# Redesigning a minibinder for a DinB family protein

The surface this binder covers on the DinB family protein from Fodinibius roseus is largely helical, mixing hydrophobic patches with histidines and neighboring loops. The binder has 64 residues and three helices.

Target sequence: MDTGKILVQQNITFLEQGETMVRDIGSDYYARLSIAESLGTIGSHYRHILDMYRCFLKGIGQGMIRYDQRDRDKNIENSAQAAIEESNRLISGLKETATLTNPEDPIKVQRTLRGNETVHLITSVGRELDVLTSHTVHHYAIIALILNSHGIECRQDFGVAPSTLEYRNDDKT

Starting binder: MPLPFERNEATAEFLRREYEELFRYLGLEDDPEAQRGMDALVRYAREEIDAETALRQIPGFASL

Backbone model:
């Protein structure tokens, strides 16, 4: 299942980028309010990313992903160490997913649109892995801006899609 | 101070495509605040505005 392994590995790579970012910035910046207070903290954005992956992994085991049932664990939001531990747990779960599923496998998704309407969609494991990468890129772009506003330089590969990184490396050879 | 996102047209187009797909999935493709946030990031990538200006234009995420 080369396509499914590629999609899972892309998400693992994003979580590794996030874990590295959290290690680099430490507790001082992880829970620091942004200049635009309505955007919250780096921790709130990273916790939200981790919540989506947790919902996905739980849903794979249950046959239905419920992205609207996020734990919003404040310890993960406020503790860099807790976030790192959760990142590693989710990476391990994603590796198991790569061995147990195919991207074409159907799965159901439950979402709440704007807090008013619950919808149930039939989708595929591969499509949801792709959505997780897009969702993560969105929040990493915001995190990168927050860090820039504090004068902190992120790693060159942070927030860059895994397929883009692979293409750049091929060009250089 | 450089950011991990390269500030160029290729990055701006990548972000726009990723956000359009995400907003379609979330049912936000016609939401003015979602569009304003995407526009801010795209303009930042094009070097039209700085990071602080872009951050002030991104709507808050009340339900993170």
């Amino acid at each position: 299942m080369d396509t499914g392994k590629i999609l899972v590995q892309q998400n693992i790579t994003f979580l590794e980028q996030g874990e590295t970012m959290v290690r680099d910035i430490g507790s001082d910046y992880y829970a620091r309010l942004s200049i635009a207070e309505s955007l919250g903290t780096i921790g709130s954005h990273y916790r939200h990313i981790l919540d989506m992956y947790r919902c996905f992994l739980k849903g794979i085991g249950q046959g239905m992903i419920r992205y609207d049932q996020r734990d919003r664990d404040k310890n993960i939001e406020n503790s860099a160490q807790a976030a790192i531990e959760e990142s590693n747990r989710l990476i391990s779960g994603l590796k198991e997913t790569a061995t147990l599923t195919n991207p074409e496998d159907p799965i159901k998704v439950q979402r709440t649109l704007r807090g008013n309407e619950t919808v149930h969609l039939i989708t595929s494991v591969g499509r949801e892995l792709d959505v997780l990468t897009s969702h993560t890129v969105h929040h990493y772009a915001i995190i990168a801006l927050i860090l820039n506003s504090h004068g902190i330089e992120c790693r060159q590969d942070f927030g860059v899609a895994p397929s883009t990184l692979e293409y750049r490396n091929d060009d250089k050879t | 101070m450089p950011l991990p996102f390269e500030r160029n047209e290729a990055t701006a187009e990548f972000l726009r495509r990723e956000y359009e797909e995400l907003f379609r999935y979330l049912g936000l493709e016609d939401d003015p605040e979602a569009q304003r946030g995407m526009d801010a990031l795209v303009r930042y990538a094009r070097e039209e505005i700085d990071a602080e200006t872009a951050l002030r234009q991104i709507p808050g995420f009340a339900s993170l």

All structures and binding outcomes here are computed by a model, not measured. Each candidate changes the current lead, initially the starting binder, and is compared with it.

## p.Ala51Trp/p.Ser63Glu/p.Leu64Asp

What do a bulkier helix 3 and an acidic tail do?

Prediction: The candidate scores far below the lead, with no reliable pose. In the lead, Ala51 touches target Asn148, Ser63 hydrogen-bonds to target Arg70 and Arg72, and Leu64 rests against target His45 and His48. Crowding or lost hydrophobic packing could be responsible.

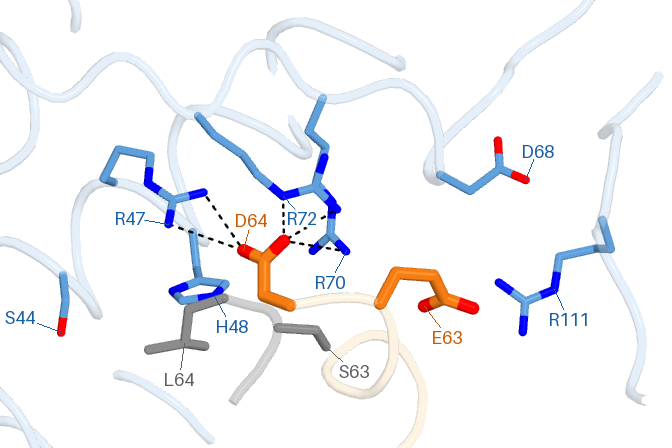
Changes p.Leu64Asp/p.Ser63Glu, with old side chains gray, new ones orange and target residues, including His48, Arg70 and Arg72, blue. Here and below, any dashes link polar atoms that lie close in one sampled model; some don't hold up in repeat predictions, and the text doesn't count them.

## p.Leu3Trp/p.Pro4Met/p.Tyr25Glu

How about larger residues in the opening loop and an acid in helix 1?

Prediction: These changes are expected to hurt, and placement is uncertain. Binder Tyr25 lies against target Arg111 and Val131 and hydrogen-bonds to target Glu128, which a glutamate might repel.

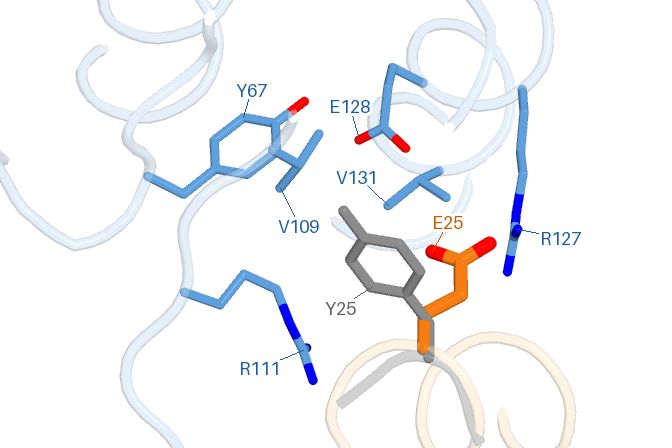
Change p.Tyr25Glu on the earlier pose, near target Arg111, Glu128 and Val131.

## p.Leu55Tyr

Does an aromatic ring suit this helix 3 position?

Prediction: Binding is far less likely, by the model, which settles on no pose. Binder Leu55 nestles among target Leu39, Leu145 and Ile146, where tyrosine is probably too bulky.

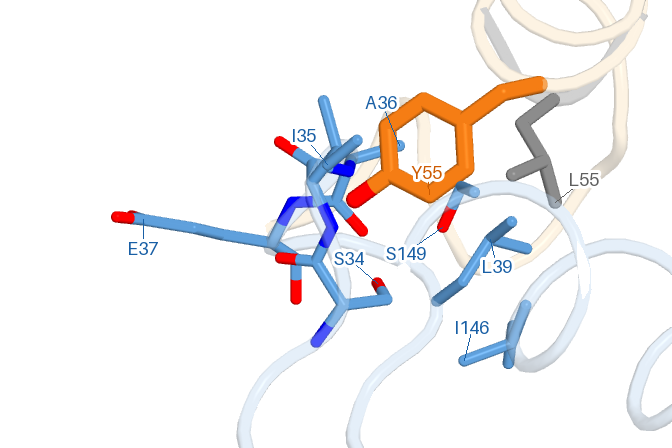
Change p.Leu55Tyr on the earlier pose, near target Ile35, Leu39 and Ile146.

## p.Leu55Arg

What about a positive charge there?

Prediction: Arginine is predicted to diminish binding. No dependable pose emerges, but a long, charged side chain seems poorly matched to that hydrophobic patch.

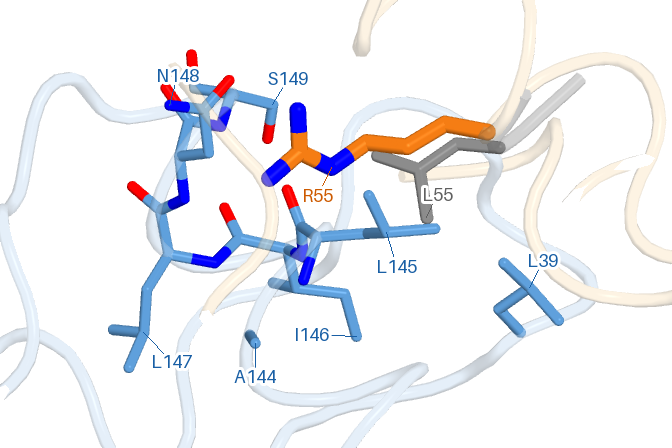
Change p.Leu55Arg on the earlier pose, near target Leu39, Leu145 and Ile146.

## p.Pro4Gln/p.Phe14Ser/p.Leu55Met

How does methionine fare alongside two polar changes?

Prediction: The trio scores below the lead and cannot be placed confidently. Binder Pro4 touches target Ala144 and Phe158, while Phe14 grazes target Val137. Polar replacements may weaken that packing, so methionine's own effect is unknown.

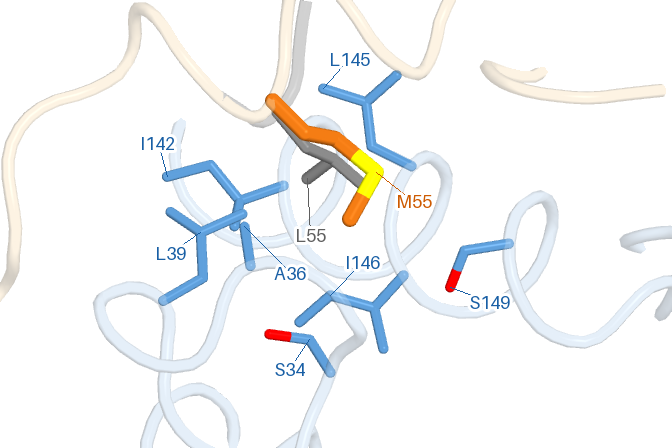
Change p.Leu55Met near target Leu39, Leu145 and Ile146.

## p.Pro2Arg/p.Pro4Asp/p.Tyr25Glu

What if the opening loop and helix 1 gain charges?

Prediction: Binding is less likely, by the model, and the pose is unresolved. Binder Pro2 sits against target Glu153, a plausible partner for arginine, but the two acids may sacrifice the packing of binder Pro4 and Tyr25.

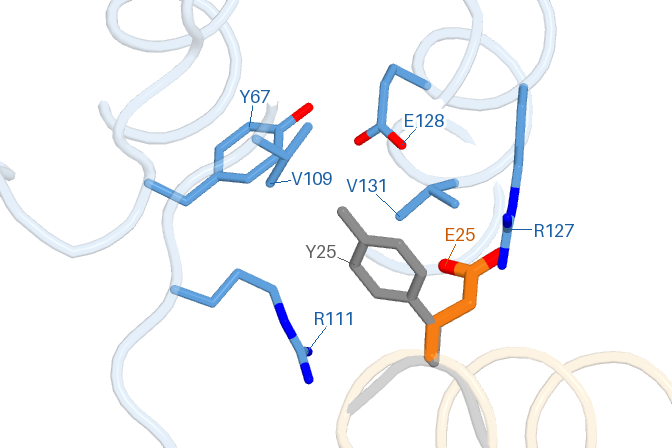
Change p.Tyr25Glu on the earlier pose, beside target Arg111, Arg127 and Glu128.

## p.Glu21Asn/p.Ile58Val/p.Leu64Ala

What follows from removing one charge and trimming two hydrophobic residues?

Prediction: This is expected to hurt badly, leaving no trustworthy pose. Binder Glu21 sits near like-charged target Asp130. Any relief there may be outweighed by shortening Ile58, against target Leu39 and Ile142, and Leu64, against target His45 and His48.

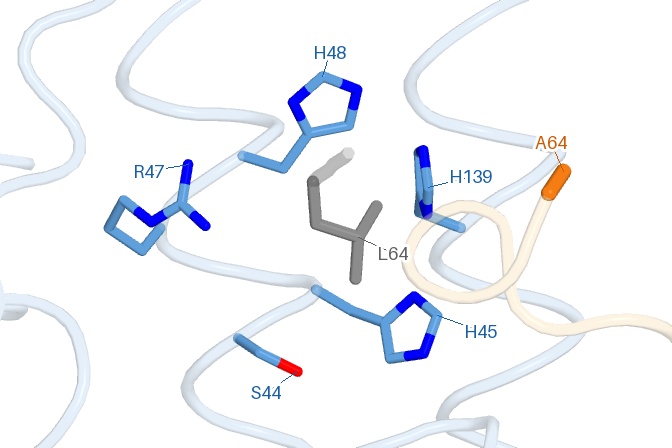
Change p.Leu64Ala on the earlier pose, near target Ser44, His45 and His48.

## p.Pro4Leu

What does leucine do in the opening loop?

Prediction: It is predicted to boost binding greatly, and this becomes the current lead. Binder residue 4 moves from target Ala144 and Phe158 to Tyr140 and Gly159. At the binder's other end, Phe61 and Leu64 gain backbone hydrogen bonds to target His138 and His135, respectively. Replacing rigid proline may let the binder settle differently while keeping the position hydrophobic.

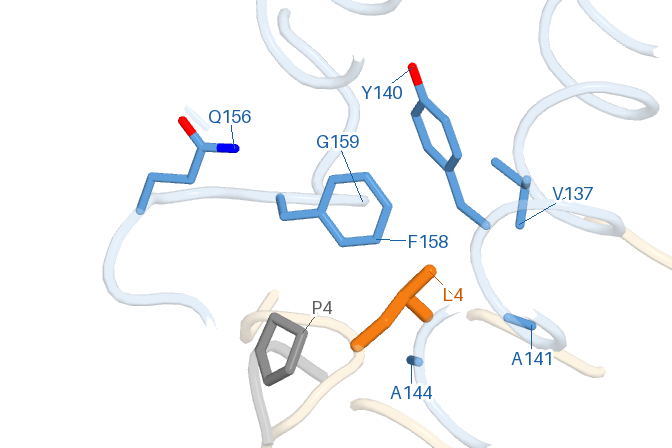
Change p.Pro4Leu among target Tyr140, Ala144, Phe158 and Gly159.

## p.Leu3Pro/p.Leu22Phe/p.Asp31Leu

How do two loop changes combine with a ring in helix 1?

Prediction: They score far below the lead. Binder residue 3 loses target Val160, and residue 31 loses its salt bridge to target Arg114. Phe22 keeps leucine's partners, target His135 and His138, but the newly gained backbone bonds to both disappear.

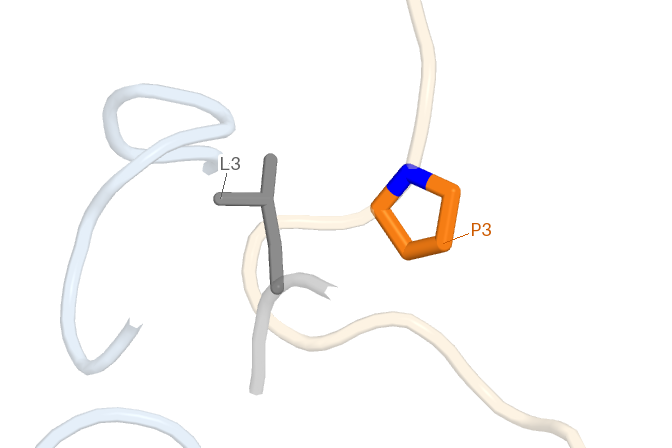
Change p.Leu3Pro, with the old binder laid onto the new pose and no target residue close enough to draw.

## p.Phe5Met/p.Glu18Ser/p.Tyr44Leu

What happens when two rings and an acid are replaced?

Prediction: The model makes binding far less likely and offers no firm pose. In the lead, Phe5 touches target Ala144 and Cys154, while Glu18 and Tyr44 hydrogen-bond to target Ser134 and Asn148, respectively. Serine may be too short for its bond, and leucine's side chain cannot form one.

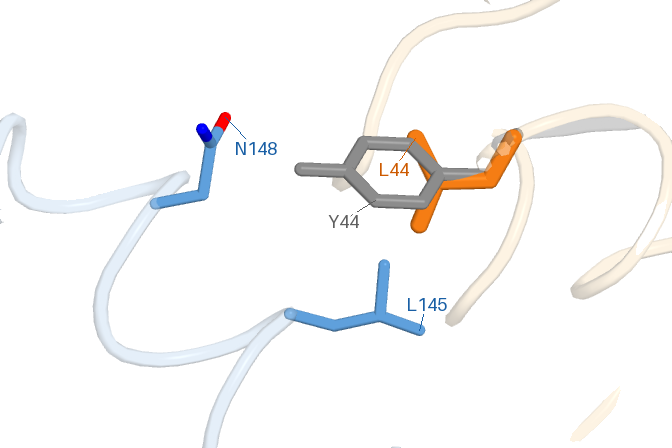
Change p.Tyr44Leu on the earlier pose, beside target Leu145 and Asn148.

## p.Ala62Gly

Does a methyl group late in helix 3 matter?

Prediction: The candidate scores about level with the lead and is not kept. Like alanine, glycine only brushes target Leu39, His138 and Ile142, suggesting the methyl contributes little.

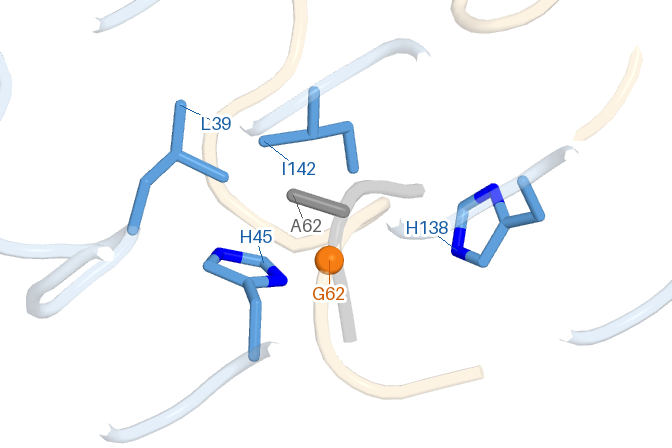
Change p.Ala62Gly near target Leu39, His45, His138 and Ile142.

## p.Leu3Gly/p.Tyr19His/p.Leu55Ala

What do three smaller residues do?

Prediction: Together they are expected to help, and all are carried forward. Binder Gly3 loosens contact with target Val160, and His19 preserves tyrosine's hydrogen bond to target His138. Ala55 keeps target Leu39 and trades target Leu145 and Ile146 for Ile35. A small residue may seat helix 3 more comfortably, though its effect is not isolated.

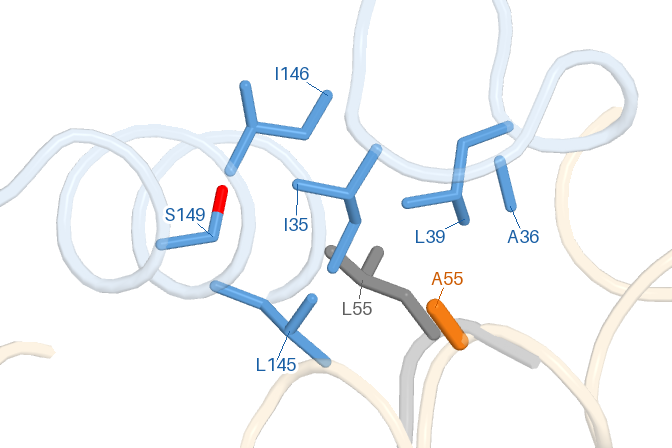
Change p.Leu55Ala among target Ile35, Leu39, Leu145 and Ile146.

## p.Phe14Ile/p.Arg17Phe/p.Gly60Glu

What comes of hydrophobic swaps in helix 1 and an acid in helix 3?

Prediction: Modelled binding is essentially unchanged, so the lead stays. Binder residue 14 gives up target Val137 and Ala161, contacts that may be dispensable. None of the new side chains touches the target steadily.

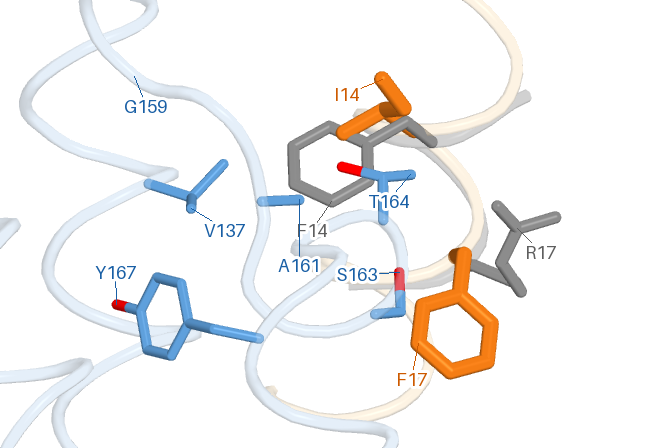
Changes p.Phe14Ile/p.Arg17Phe with target Val137, Ala161 and Thr164.

## p.Glu6Asn/p.Leu22Glu/p.Glu52Trp

What if two acids go and another appears in helix 1?

Prediction: This is predicted to diminish binding. Binder residues 6 and 52 keep their partners, but residue 22 leaves target His135 and His138 for Ser134. A charged group may pack less well than leucine against those rings.

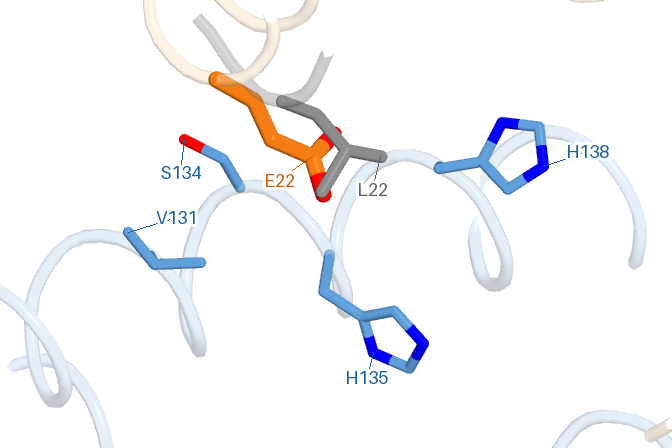
Change p.Leu22Glu beside target Ser134, His135 and His138.

## p.Phe5Met/p.Glu21Ala/p.Pro59Glu

How does a loop methionine fare when an acid moves from helix 1 to helix 3?

Prediction: The candidate scores above the current lead and replaces it. Binder Met5 retains target Ala144, Leu147 and Phe158 and adds a backbone hydrogen bond to target Asn148. Glu59 hydrogen-bonds to target Ser38, which proline only skimmed, while Ala21 stays peripheral. Binder Leu4 also gains a backbone-to-backbone bond with target Gly159. These added bonds plausibly share the credit.

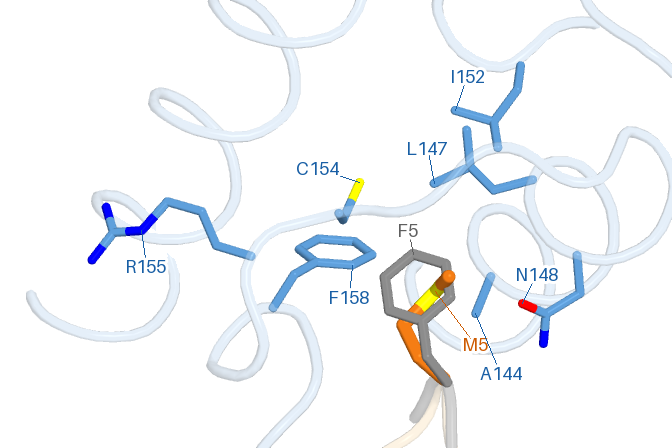
Change p.Phe5Met among target Ala144, Leu147, Asn148 and Phe158.

## p.Met5Trp/p.Tyr44Gln/p.Ala51Phe

What results from adding two aromatic residues and removing another?

Prediction: Binding becomes far less likely, by the model, and the pose shifts. Binder Trp5 and Phe51 have no stable contacts, and Gln44 keeps target Leu145 but loses the bond to target Asn148. The rings may not fit where methionine and alanine packed.

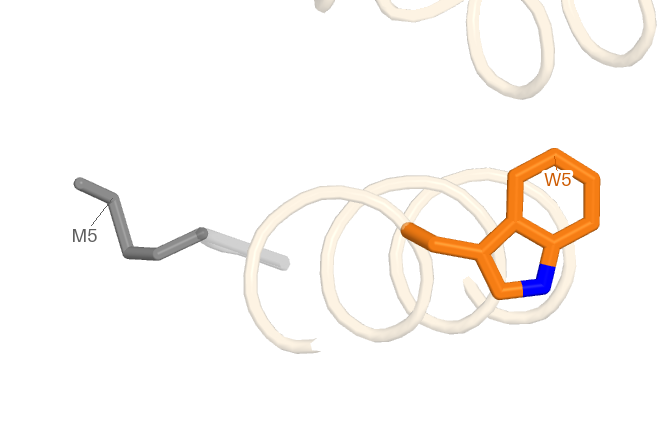
Change p.Met5Trp, with the old binder laid onto the new pose and no target residue within drawing range.

## p.Gly27Tyr

How does tyrosine behave in the loop after helix 1?

Prediction: It scores far below the lead. Neither residue steadily touches the target, so direct contacts do not explain this. The loop may need glycine's flexibility, since binder Leu4 and His19 lose their hydrogen bonds to target Gly159 and His138.

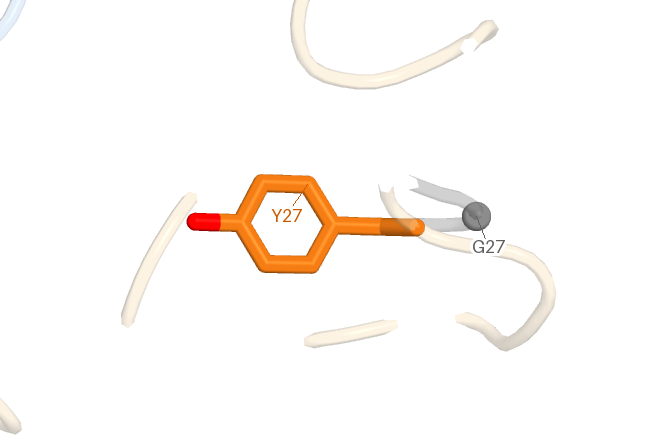
Change p.Gly27Tyr, with the old binder laid onto the new pose and no target residue near enough to show.

## p.Leu22Phe/p.Ala54Leu/p.Glu59Asp

What do two larger hydrophobic residues and a shorter acid bring?

Prediction: They are expected to hurt greatly. Binder Phe22 adds contacts with target Val131 and Ser134, and Leu54 presses on target Leu145. However, Asp59 loses the bond to target Ser38, and Leu4 its bond to target Gly159. Extra bulk may displace the binder.

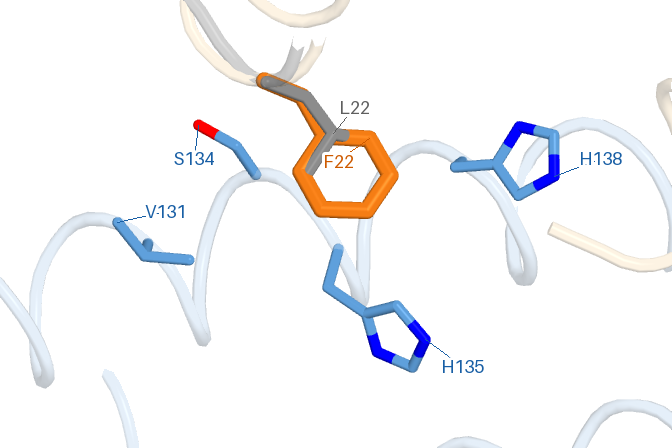
Change p.Leu22Phe beside target Val131, Ser134 and His135.

## p.Gly3Leu/p.Met5Phe/p.His19Tyr

What if three starting residues return?

Prediction: The combination scores below the lead. Binder Leu3 regains target Val160 and Tyr19 holds target His138, but Phe5 lacks the backbone bond to target Asn148, and Leu4 loses its bond to target Gly159. Those bonds may matter more than the added packing.

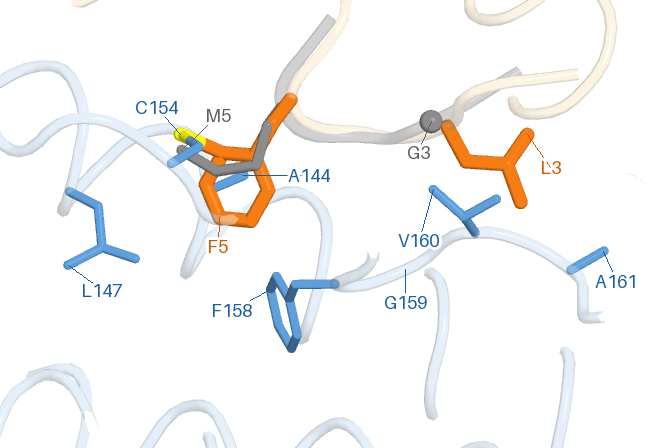
Changes p.Met5Phe/p.Gly3Leu near target Ala144, Phe158 and Val160.

## The final design

The best design carries p.Leu3Gly/p.Pro4Leu/p.Phe5Met/p.Tyr19His/p.Glu21Ala/p.Leu55Ala/p.Pro59Glu. It scores far above the start, with a confidently predicted interface.

Final sequence: MPGLMERNEATAEFLRREHEALFRYLGLEDDPEAQRGMDALVRYAREEIDAETAARQIEGFASL

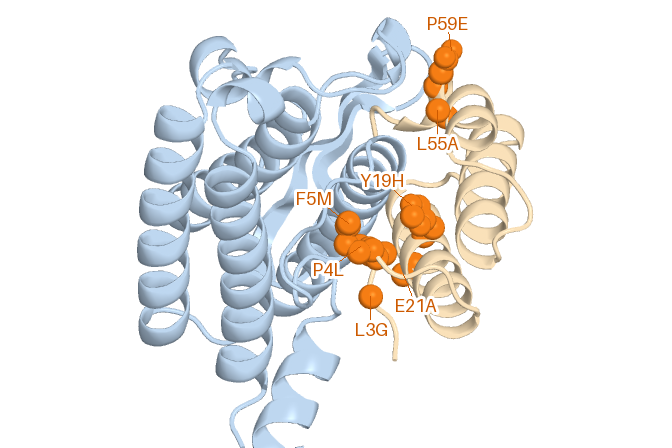
The final complex, with the target pale blue, the binder pale orange and changed side chains as orange spheres.

## What this target wants

In the binder's opening loop, the predictions favor flexible hydrophobic residues: Leu4 against target Val137, Tyr140 and Gly159, and Met5 against target Ala144, Leu147 and Phe158. Of all the retained changes, only Leu4 shows its benefit alone.

Around target Ser134, His135 and His138, they favor hydrogen bonds from binder Glu18 and His19, with hydrophobic packing from binder Leu22, Phe61 and Leu64. Binder Tyr25, Tyr44 and Glu59 combine packing with hydrogen bonds to target Glu128, Asn148 and Ser38, respectively. Helix 3 fares best with alanines at 51 and 55, while its Ile58 covers target Leu39 and Ile142.

The predictions argue most directly against tyrosine or arginine at binder position 55 and tyrosine at 27. Combined changes also caution against acids at 22, 25 and 64, and aromatic rings at 22 and 51.